Interviewer: The target is an archaeal TIGR04076 family protein, or possibly one domain of it: MTKLKITVIKTFSPEDVFGHEMKYPNGKVVTQCDHSGLSEGTEWVVENLAKPENFCGWAWHDLYKDMCILSFGGDHFWSEPGVTYTACSDGMRPVSFKLERLKET

The starting design is an 88-residue minibinder: GNFFSNLSEEEREEAARLLEELLLKIFEKLGIRVNEERVREGVRKFIEGDPTKEQAKEFLDFLATVLYEYVDDDEAFELYKKFAKFFQ

Predicted structure:
């Protein structure tokens, strides 16, 4: 399987998205995503489309289509060959990612 | 072994052919730019990487989702069905 690199570009807070804070039903403030390993600049090398142990499962699902496209030699029409930019589907505190097809070895 | 290592060489070659043809149809419908040789190499590496049953299941579910939601092409569905038979 072609190797891919996933990079966290930016995490967003509800203030970034809505212009104001958001709260859970229990009254706690919703913050930027704090799932393990999703801090800005964090990188993973993905082989055989295998999810890294501490990668967020929801984000993995959201990125899966783009990982497949790149892994099988496809190039998205909005970015340079072998690269795309996408985000998880969290509408209150999204995380944006860069996906890269790495050179074959 | 894992998923593809239990297939004969002839079966792996047919699976690769079906998957390549299917991916080219999917990428065309999605507007994805392709190089046929790169797609063929990606398919070869996928099969040689011998994914686990769980990884193969995830991939098959993705293919089905894309075909149902975005492609809606009878020939692509027939290719998917032929390819999916290798996973029984």
């Amino acid at each position: 399987m072609t190797k891919l690199k996933i990079t966290v570009i930016k995490t967003f807070s509800p203030e970034d998205v809505f212009g104001h804070e958001m709260k859970y039903p229990n009254g706690k403030v919703v913050t930027q995503c704090d799932h393990s390993g999703l801090s800005e600049g964090t990188e993973w090398v993905v082989e055989n489309l295998a999810k890294p142990e501490n990668f967020c499962g929801w984000a993995w699902h959201d990125l899966y289509k783009d990982m497949c496209i790149l892994s099988f030699g496809g190039d998205h029409f909005w970015s340079e060959p072998g690269v795309t930019y996408t985000a998880c589907s969290d509408g209150m505190r999204p995380v944006s990612f860069k996906l890269e097809r790495l050179k074959e070895t | 072994g894992n998923f593809f290592s239990n297939l004969s060489e002839e079966e792996r070659e047919e699976a690769a052919r079906l998957l390549e043809e299917l991916l080219l149809k999917i990428f065309e419908k999605l507007g994805i730019r392709v190089n046929e040789e790169r797609v063929r190499e990606g398919v070869r590496k996928f099969i040689e990487g011998d994914p686990t049953k769980e990884q193969a299941k995830e991939f098959l579910d993705f293919l089905a989702t894309v075909l149902y939601e975005y492609v809606d092409d009878d020939e692509a569905f027939e290719l998917y069905k032929k390819f999916a038979k290798f996973f029984q």

Where do they meet?

Designer: Three binder helices and a loop face the target's helical residues from Trp60 to Phe72, the loop that follows, and both chain ends. Changes are always in the binder, and the contact partners we name are the target's. Every structure and outcome here is a model's prediction, plausible but untested by experiment.

Interviewer: In binder helix 2, Lys45 pairs with the target's Glu104 and hydrogen-bonds to Met1, backbone to backbone. Phe46 rests on Met1 and Phe72. What does Lys45Pro/Phe46Leu do to affinity?

Designer: It reduces predicted affinity, and the model cannot place the mutant reliably. Proline may disturb the helix while leucine removes an aromatic face. The starting design remains the incumbent.

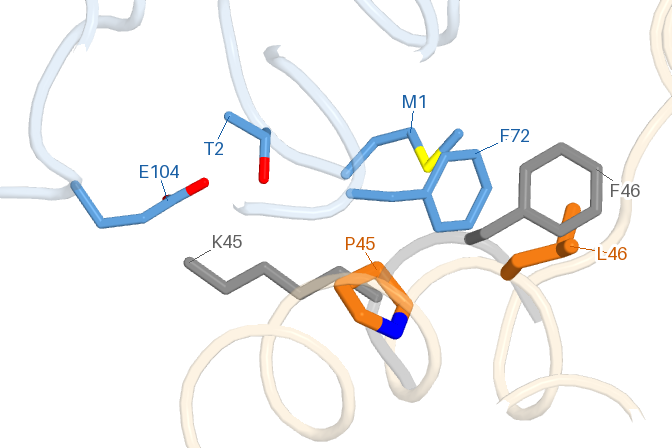
Lys45Pro/Phe46Leu near target Met1, Phe72 and Glu104, with old side chains gray, new ones orange and target residues blue. In every panel, a dashed line is a polar contact in that particular model; the text counts only contacts that most of the models share.

Interviewer: Binder loop residue Ile32 lies against the target's Ile69, Gly74, Asp75 and His76, while Gly49 grazes Asn48. Does Ile32Lys/Gly49Gln sacrifice binding strength?

Designer: Yes, a great deal in the prediction, leaving no dependable pose. A charge may be unwelcome against Ile69, though glutamine could also contribute.

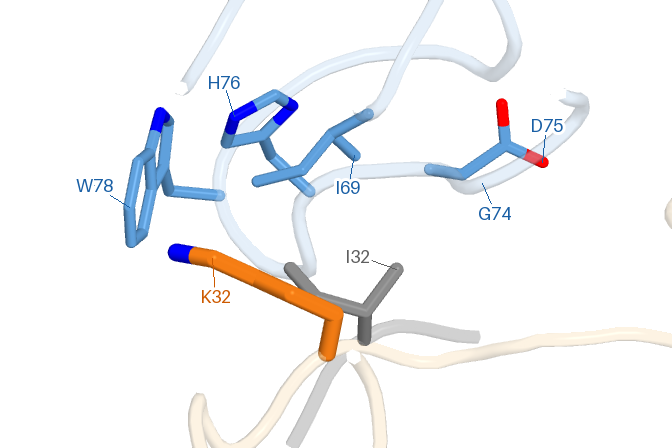
Ile32Lys beside target Ile69, Gly74, Asp75 and His76.

Interviewer: Is Phe46Leu alone, at the contact with target Met1 and Phe72, a gain-of-affinity substitution?

Designer: No, computed affinity falls and the placement is uncertain. Leucine is hydrophobic too, so the position probably needs a ring's size or flatness.

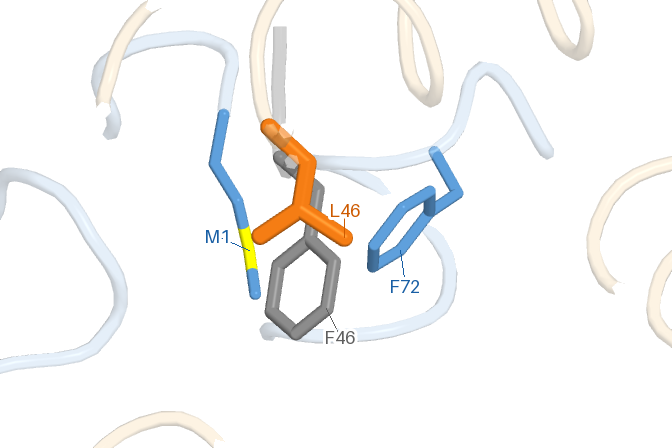
Phe46Leu beside target Met1 and Phe72.

Interviewer: Leu23, in binder helix 1, meets the target's Phe72, and Ile32 covers Ile69 and the following loop. Would Leu23Val/Ile32Thr make the binder better?

Designer: Probably not; it looks worse, with no trustworthy arrangement. Both side chains shrink and threonine adds polarity, which may loosen the hydrophobic packing.

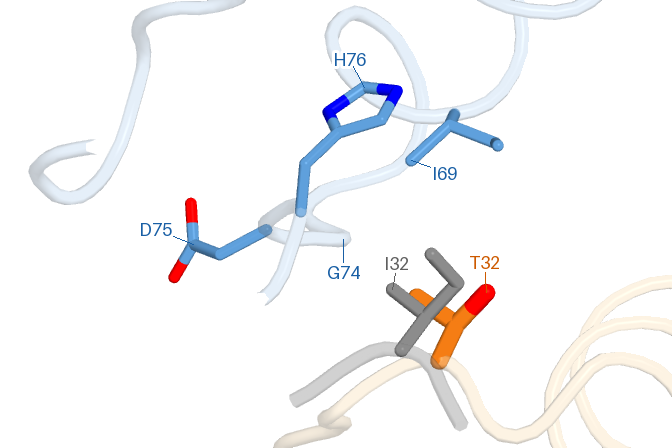
Ile32Thr beside target Ile69, Gly74, Asp75 and His76.

Interviewer: The binder's Phe27 contacts Ile69, Phe72 and Gly74, and Ile32 shares Ile69. Phe59 contacts Cys68 and Phe72, with a backbone hydrogen bond to Tyr64. Summarise the binding consequence of Phe27His/Ile32Val/Phe59Tyr.

Designer: Greatly reduced predicted binding, without a settled pose. Two polar groups arrive around the target's Phe72, a plausible cost, but I cannot separate the three changes.

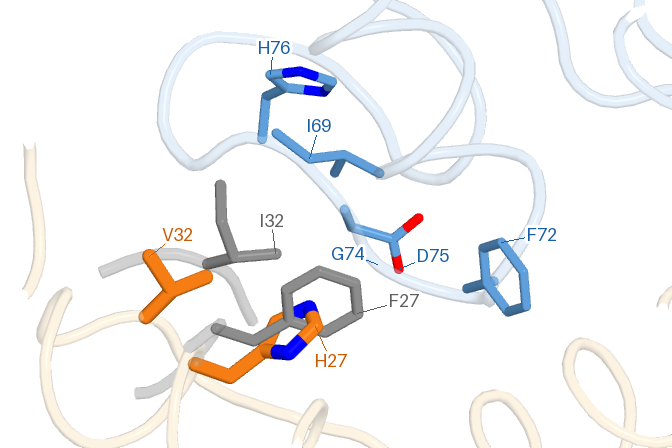
Phe27His and Ile32Val, overlaid on the earlier design's pose, near target Ile69, Phe72 and His76.

Interviewer: Binder Leu23 and Phe46 both touch the target's Phe72. Will Leu23Asp/Phe46Asn let the binder engage more strongly?

Designer: No, less strongly, the model says, and it finds no convincing docking. Small polar side chains probably cover that ring poorly. We still have the starting design.

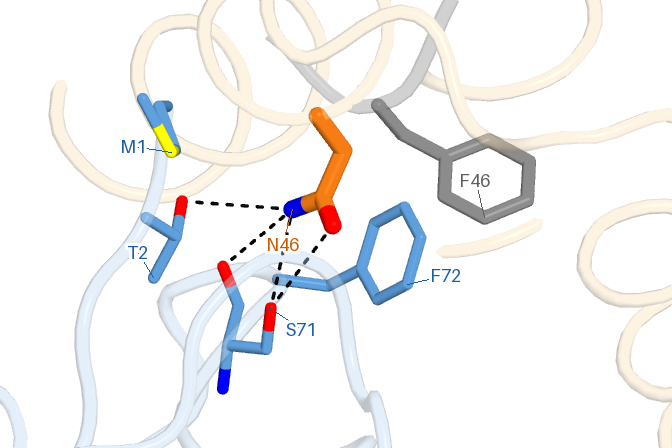
Phe46Asn near target Met1, Ser71 and Phe72.

Interviewer: In binder helix 3, Gln55 brushes the target's Asn48, Ala50 and Tyr64, while Tyr68 has no lasting contact. What does Gln55Ala/Tyr68Glu do to affinity?

Designer: It raises predicted affinity greatly, and this becomes the incumbent. Ala55 touches lightly, now including Leu49. Binder Phe46 gains the target's Asn48 and Leu49, and binder Gly49 makes a backbone hydrogen bond to Asn48, although Lys45 loses its salt bridge. Alanine may let that target loop approach, but Glu68, still without steady contact, could act indirectly.

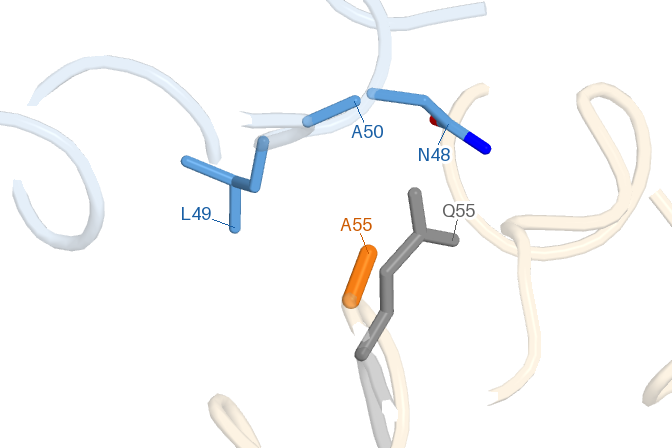
Gln55Ala beside target Asn48, Leu49 and Ala50.

Interviewer: Binder Ile32 still touches Ile69, Gly74, Asp75 and His76. Does Ile32Val sacrifice binding strength?

Designer: No, modelled strength is about preserved. Valine loses His76 but keeps the others, apparently enough in this background. The incumbent keeps isoleucine.

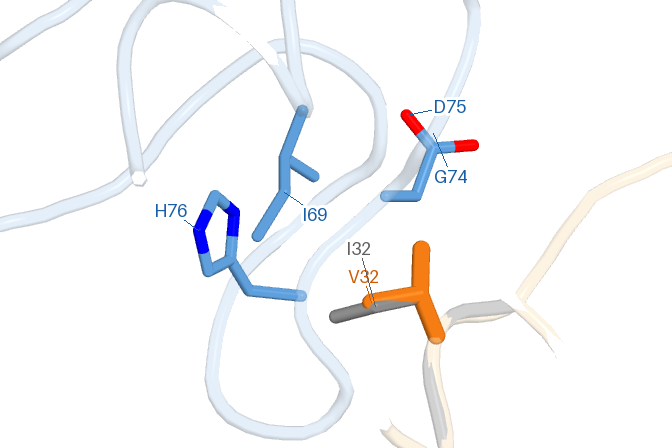
Ile32Val beside target Ile69, Gly74, Asp75 and His76.

Interviewer: Next to Ile32 on that patch, binder Arg33 pairs backbones with Asp75 and hydrogen-bonds to the backbone of His76 and Ser79. Is Ile32Tyr/Arg33Lys a gain in affinity?

Designer: No, predicted affinity drops. Tyr32 hydrogen-bonds to the target's Lys65 but leaves Gly74 and Asp75. Lys33 keeps the backbone pairing and touches Phe77, yet loses both other bonds, perhaps because it lacks arginine's spread of donors.

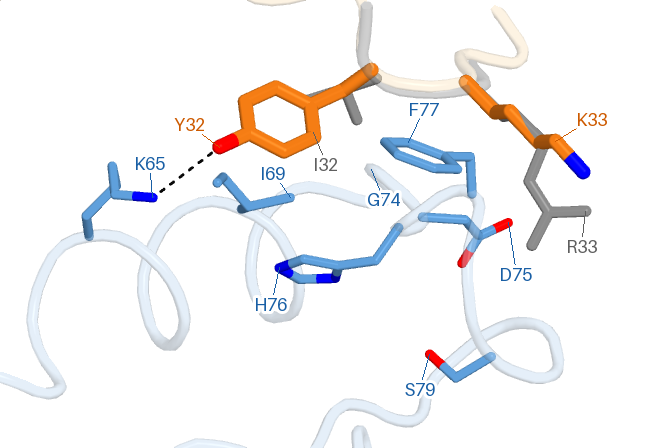
Ile32Tyr/Arg33Lys near target Lys65, Asp75, His76 and Ser79.

Interviewer: Binder Asp50 skims the target's Asn48, and Glu58 hydrogen-bonds to Trp60 and leans on Tyr64. Would Asp50Leu/Glu58Gly make the binder better?

Designer: Probably not; it looks much worse and cannot be positioned with confidence. Glycine removes the hydrogen-bonding side chain and may weaken helix 3, though leucine's share is unknown.

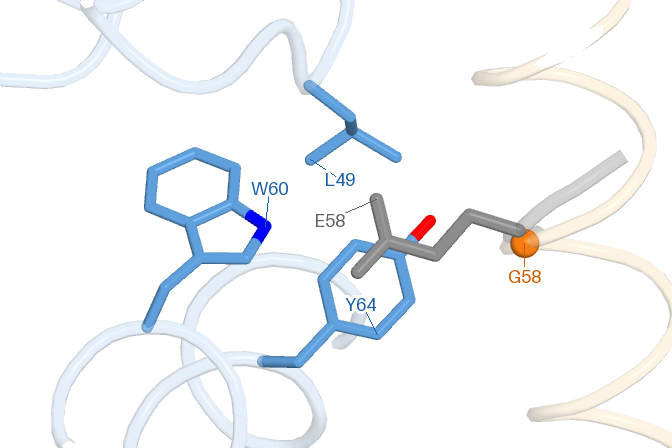
Glu58Gly near target Leu49, Trp60 and Tyr64.

Interviewer: Binder Val39 just reaches Phe72, Ala55 sits lightly by the Asn48 loop, and Phe62 lies on Tyr64, Lys65 and Cys68. Summarise the consequence of Val39Lys/Ala55Asp/Phe62Met.

Designer: Sharply reduced computed binding. Met62 keeps the same partners and Lys39 only grazes Phe72 and Gly73. Asp55 retains just Tyr64, while binder Phe46 and Gly49 lose the Asn48 loop. Lys45's salt bridge returns without rescuing it. Aspartate may displace that loop, though it isn't tested alone.

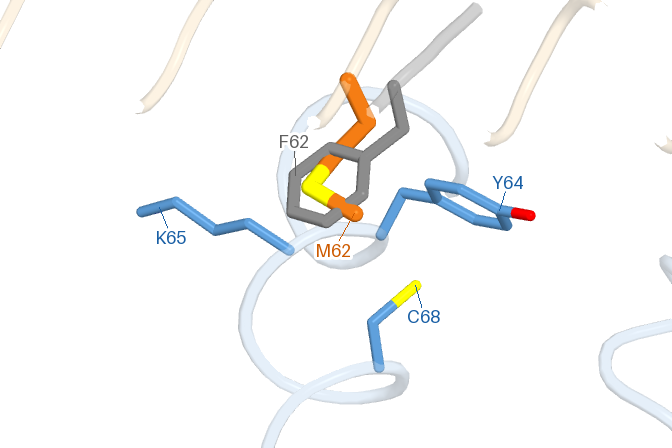
Phe62Met beside target Tyr64, Lys65 and Cys68.

Interviewer: Gly42, in binder helix 2, makes only faint contact with Thr2, Ser71 and Phe72. Will Gly42Arg let the binder engage more strongly?

Designer: Yes, more strongly in the model, so it becomes the incumbent. Arginine hydrogen-bonds to the target's backbone at Lys3, Ser71 and Leu102, forms a salt bridge with Glu104, and packs against Ser71, Phe72 and Arg101. Filling that space with a long hydrogen-bond donor seems to outweigh Arg101's like charge.

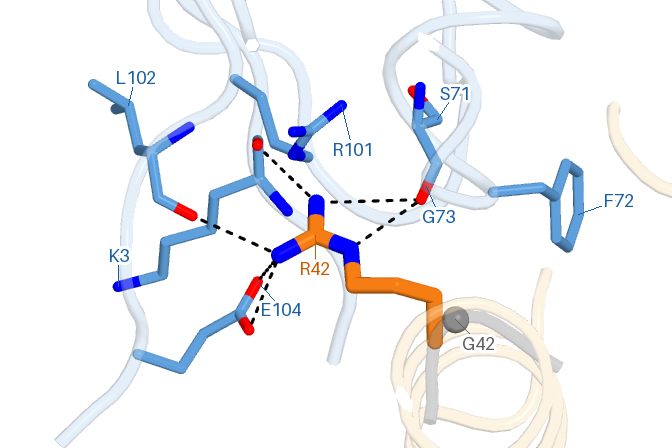
Gly42Arg among target Lys3, Ser71, Arg101, Leu102 and Glu104.

Interviewer: Binder loop residue Val34 has no stable partner. Phe59 packs against Cys68 and Phe72, and Phe62 against Tyr64, Lys65 and Cys68. What does Val34Ala/Phe59Leu/Phe62His do to affinity?

Designer: It raises predicted affinity, and all three carry forward. Ala34 brushes Gly73. Leu59 gives up Cys68 but keeps Phe72 and its backbone bond to Tyr64, while His62 retains the same partners. These contacts don't explain the gain.

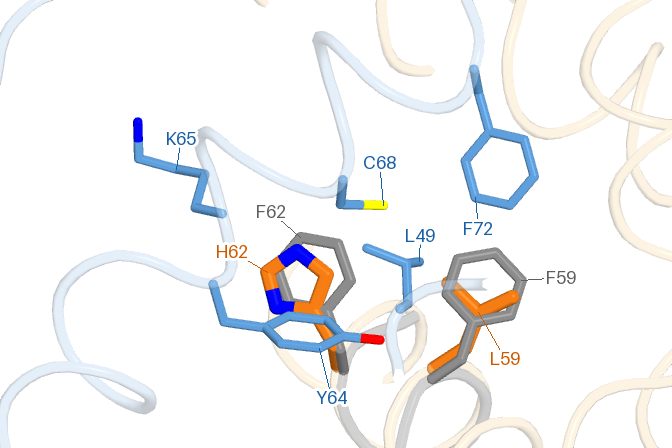
Phe59Leu and Phe62His near target Tyr64, Lys65, Cys68 and Phe72.

Interviewer: Binder Arg42 has its backbone partners and Glu104, Gly49 bonds to Asn48, and Ala55 borders that same loop. Does Arg42Met/Gly49Tyr/Ala55Glu sacrifice binding strength?

Designer: Yes, the predicted loss is large. Met42 keeps only Phe72. Tyr49 lies against Met1 and Asn48 without the hydrogen bond, and Glu55 withdraws from Asn48 and Leu49. Binder Lys45 also loses its bond to Met1. Losing arginine's network probably matters, but all three could contribute.

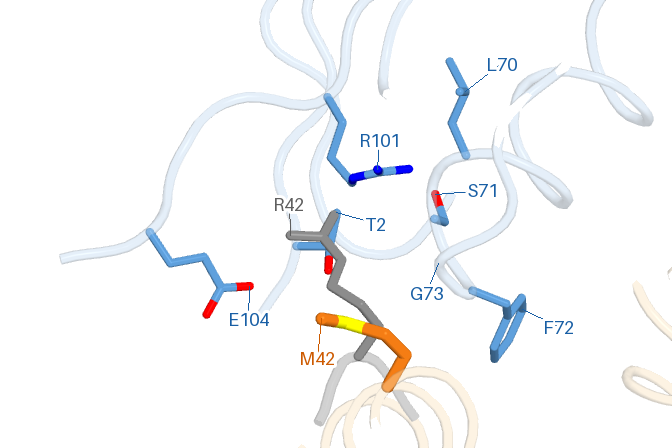
Arg42Met near target Ser71, Phe72, Arg101 and Glu104.

Interviewer: Binder Glu41 sits against the like-charged Glu104, Phe46 covers Asn48, Leu49 and Phe72, and Pro51 grazes Asn48. Is Glu41Asp/Phe46Tyr/Pro51Val a gain in affinity?

Designer: No, computed affinity is about unchanged, so the incumbent stays. Asp41 remains near Glu104, Tyr46 loses Leu49, and Val51 settles onto Asn48. The backbone bond to Asn48 passes from binder Gly49 to Asp50, and Lys45 pairs with Glu104. These exchanges may cancel.

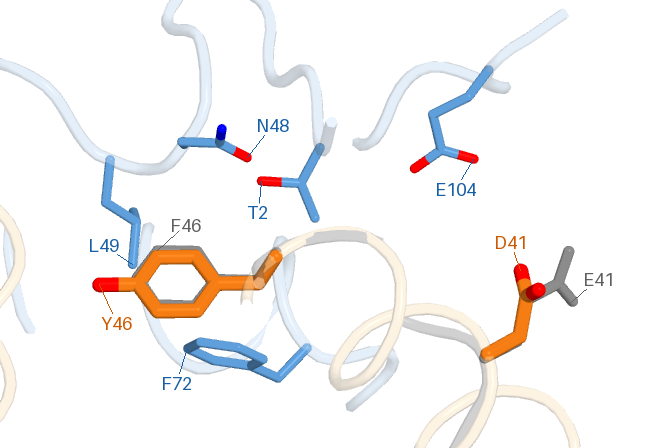
Glu41Asp and Phe46Tyr near target Asn48, Leu49, Phe72 and Glu104.

Interviewer: Binder Arg38 touches Gly73 and forms a salt bridge with Asp75, close to the target's Arg101. Pro51 lightly meets Asn48. Would Arg38Tyr/Pro51Glu make the binder better?

Designer: Probably not; it looks far worse, and the binder shifts. Tyr38 rests on Gly73 and Arg101 without the salt bridge, and Glu51 grazes Met1. Despite some new contacts, binder Leu19 leaves Phe72 and Arg42 loses its bond to Lys3. The salt bridge may help fix the orientation, though replacing proline could matter too.

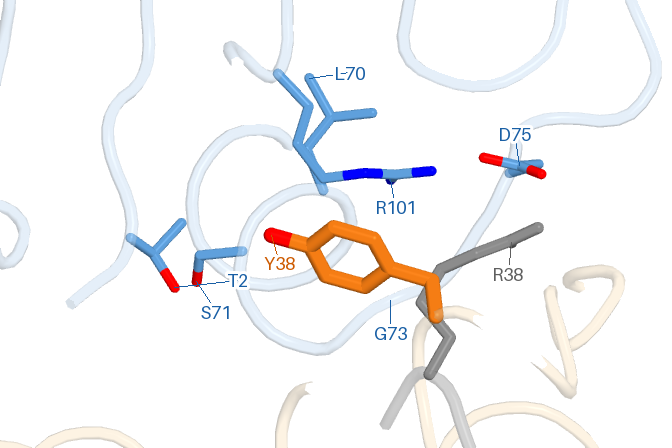
Arg38Tyr near target Gly73, Asp75 and Arg101.

Interviewer: In this incumbent, Ile32 touches the target's Ile69, Gly74 and His76. Summarise the binding consequence of Ile32Val here.

Designer: Greatly reduced predicted binding, although the same change is neutral in the earlier background. Valine loses Gly74, and binder Glu58 stops packing against Trp60. Those small differences hardly explain so large a drop, but they caution against assuming that tolerance transfers between designs.

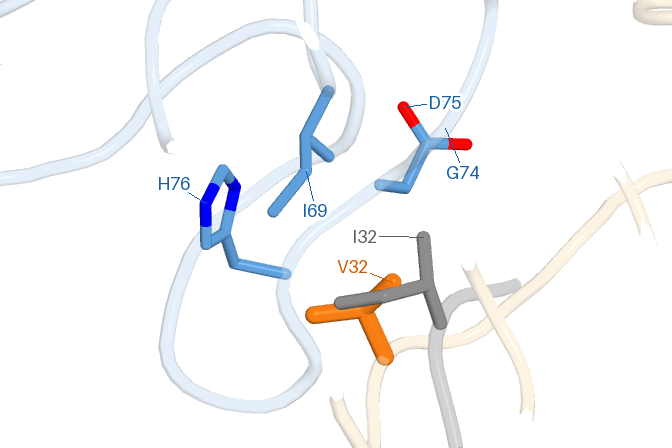
Ile32Val near target Ile69, Gly74 and His76.

Interviewer: Binder Phe46 meets Asn48, Leu49 and Phe72, while binder Thr65 has no consistent contact. Will Phe46Tyr/Thr65Met let it engage more strongly?

Designer: No, about as strongly, by prediction. Tyr46 keeps Asn48 and Phe72 but loses Leu49, and Met65 finds no steady partner. Retaining the ring probably suffices. Neither change is kept.

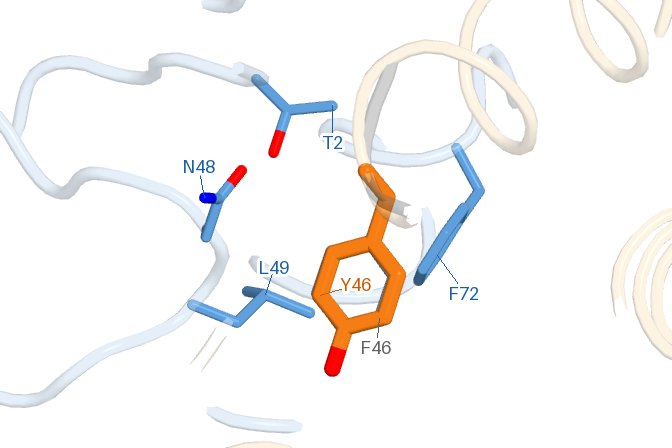
Phe46Tyr beside target Asn48, Leu49 and Phe72.

Interviewer: Binder Lys45 pairs backbones with Met1 and touches Glu104, beside Phe46 on Asn48, Leu49 and Phe72. What does Lys45Glu/Phe46Tyr do to affinity?

Designer: It leaves predicted affinity about where it is. Tyr46 again loses Leu49. Glu45 keeps the backbone bond despite facing a like charge, and Arg42 loses its salt bridge to Glu104. That suggests charge pairing with Glu104 is dispensable. The incumbent stands.

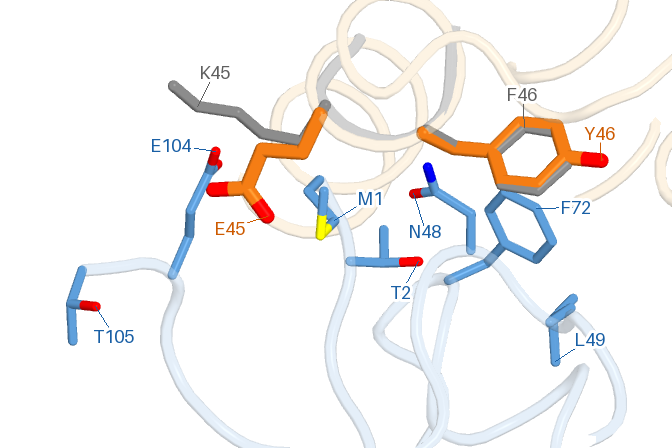
Lys45Glu/Phe46Tyr near target Met1, Asn48, Phe72 and Glu104.

Interviewer: Which design comes out best?

Designer: The one carrying Val34Ala/Gly42Arg/Gln55Ala/Phe59Leu/Phe62His/Tyr68Glu. It is predicted to bind far better than the start, with a confidently modelled interface.

Its sequence is: GNFFSNLSEEEREEAARLLEELLLKIFEKLGIRANEERVRERVRKFIEGDPTKEAAKELLDHLATVLEEYVDDDEAFELYKKFAKFFQ

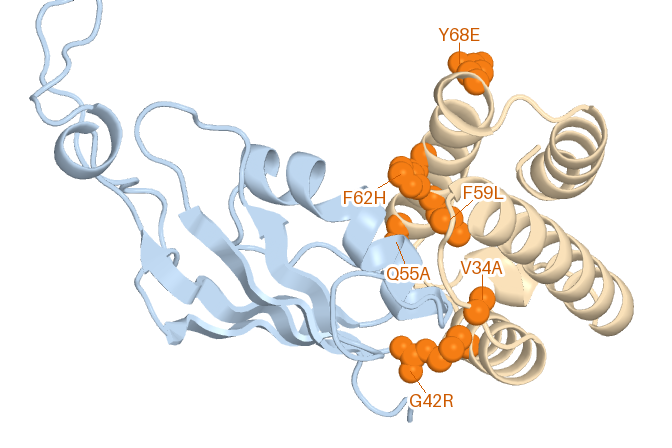
The final complex, with the target pale blue, the binder pale orange and side chains that differ from the start as orange spheres.

Interviewer: What does this target want from a binder?

Designer: The predictions favor hydrophobic cover for the target's Phe72, supplied by binder Leu19, Leu23, Phe27, Val43, Phe46 and Leu59. Position 46 prefers an aromatic ring, either phenylalanine or tyrosine, and isoleucine is safest at 32, against Ile69.

Around that core they favor arginine at binder position 42, reaching the target's backbone, Arg33 on the Asp75 loop, and Arg38 paired with Asp75. Binder Glu58 meets Trp60, and His62 lies along the target helix. Small residues at binder positions 49 and 55 appear to suit the Asn48 loop.

They disfavor polar replacements in the hydrophobic core, leucine at 46, proline at 45, acids at 55 and loss of those arginines or Glu58. Much of that comes from combined changes. The clearest single-change lessons are to keep the ring at 46, put arginine at 42, and recheck even a conservative change when its background differs.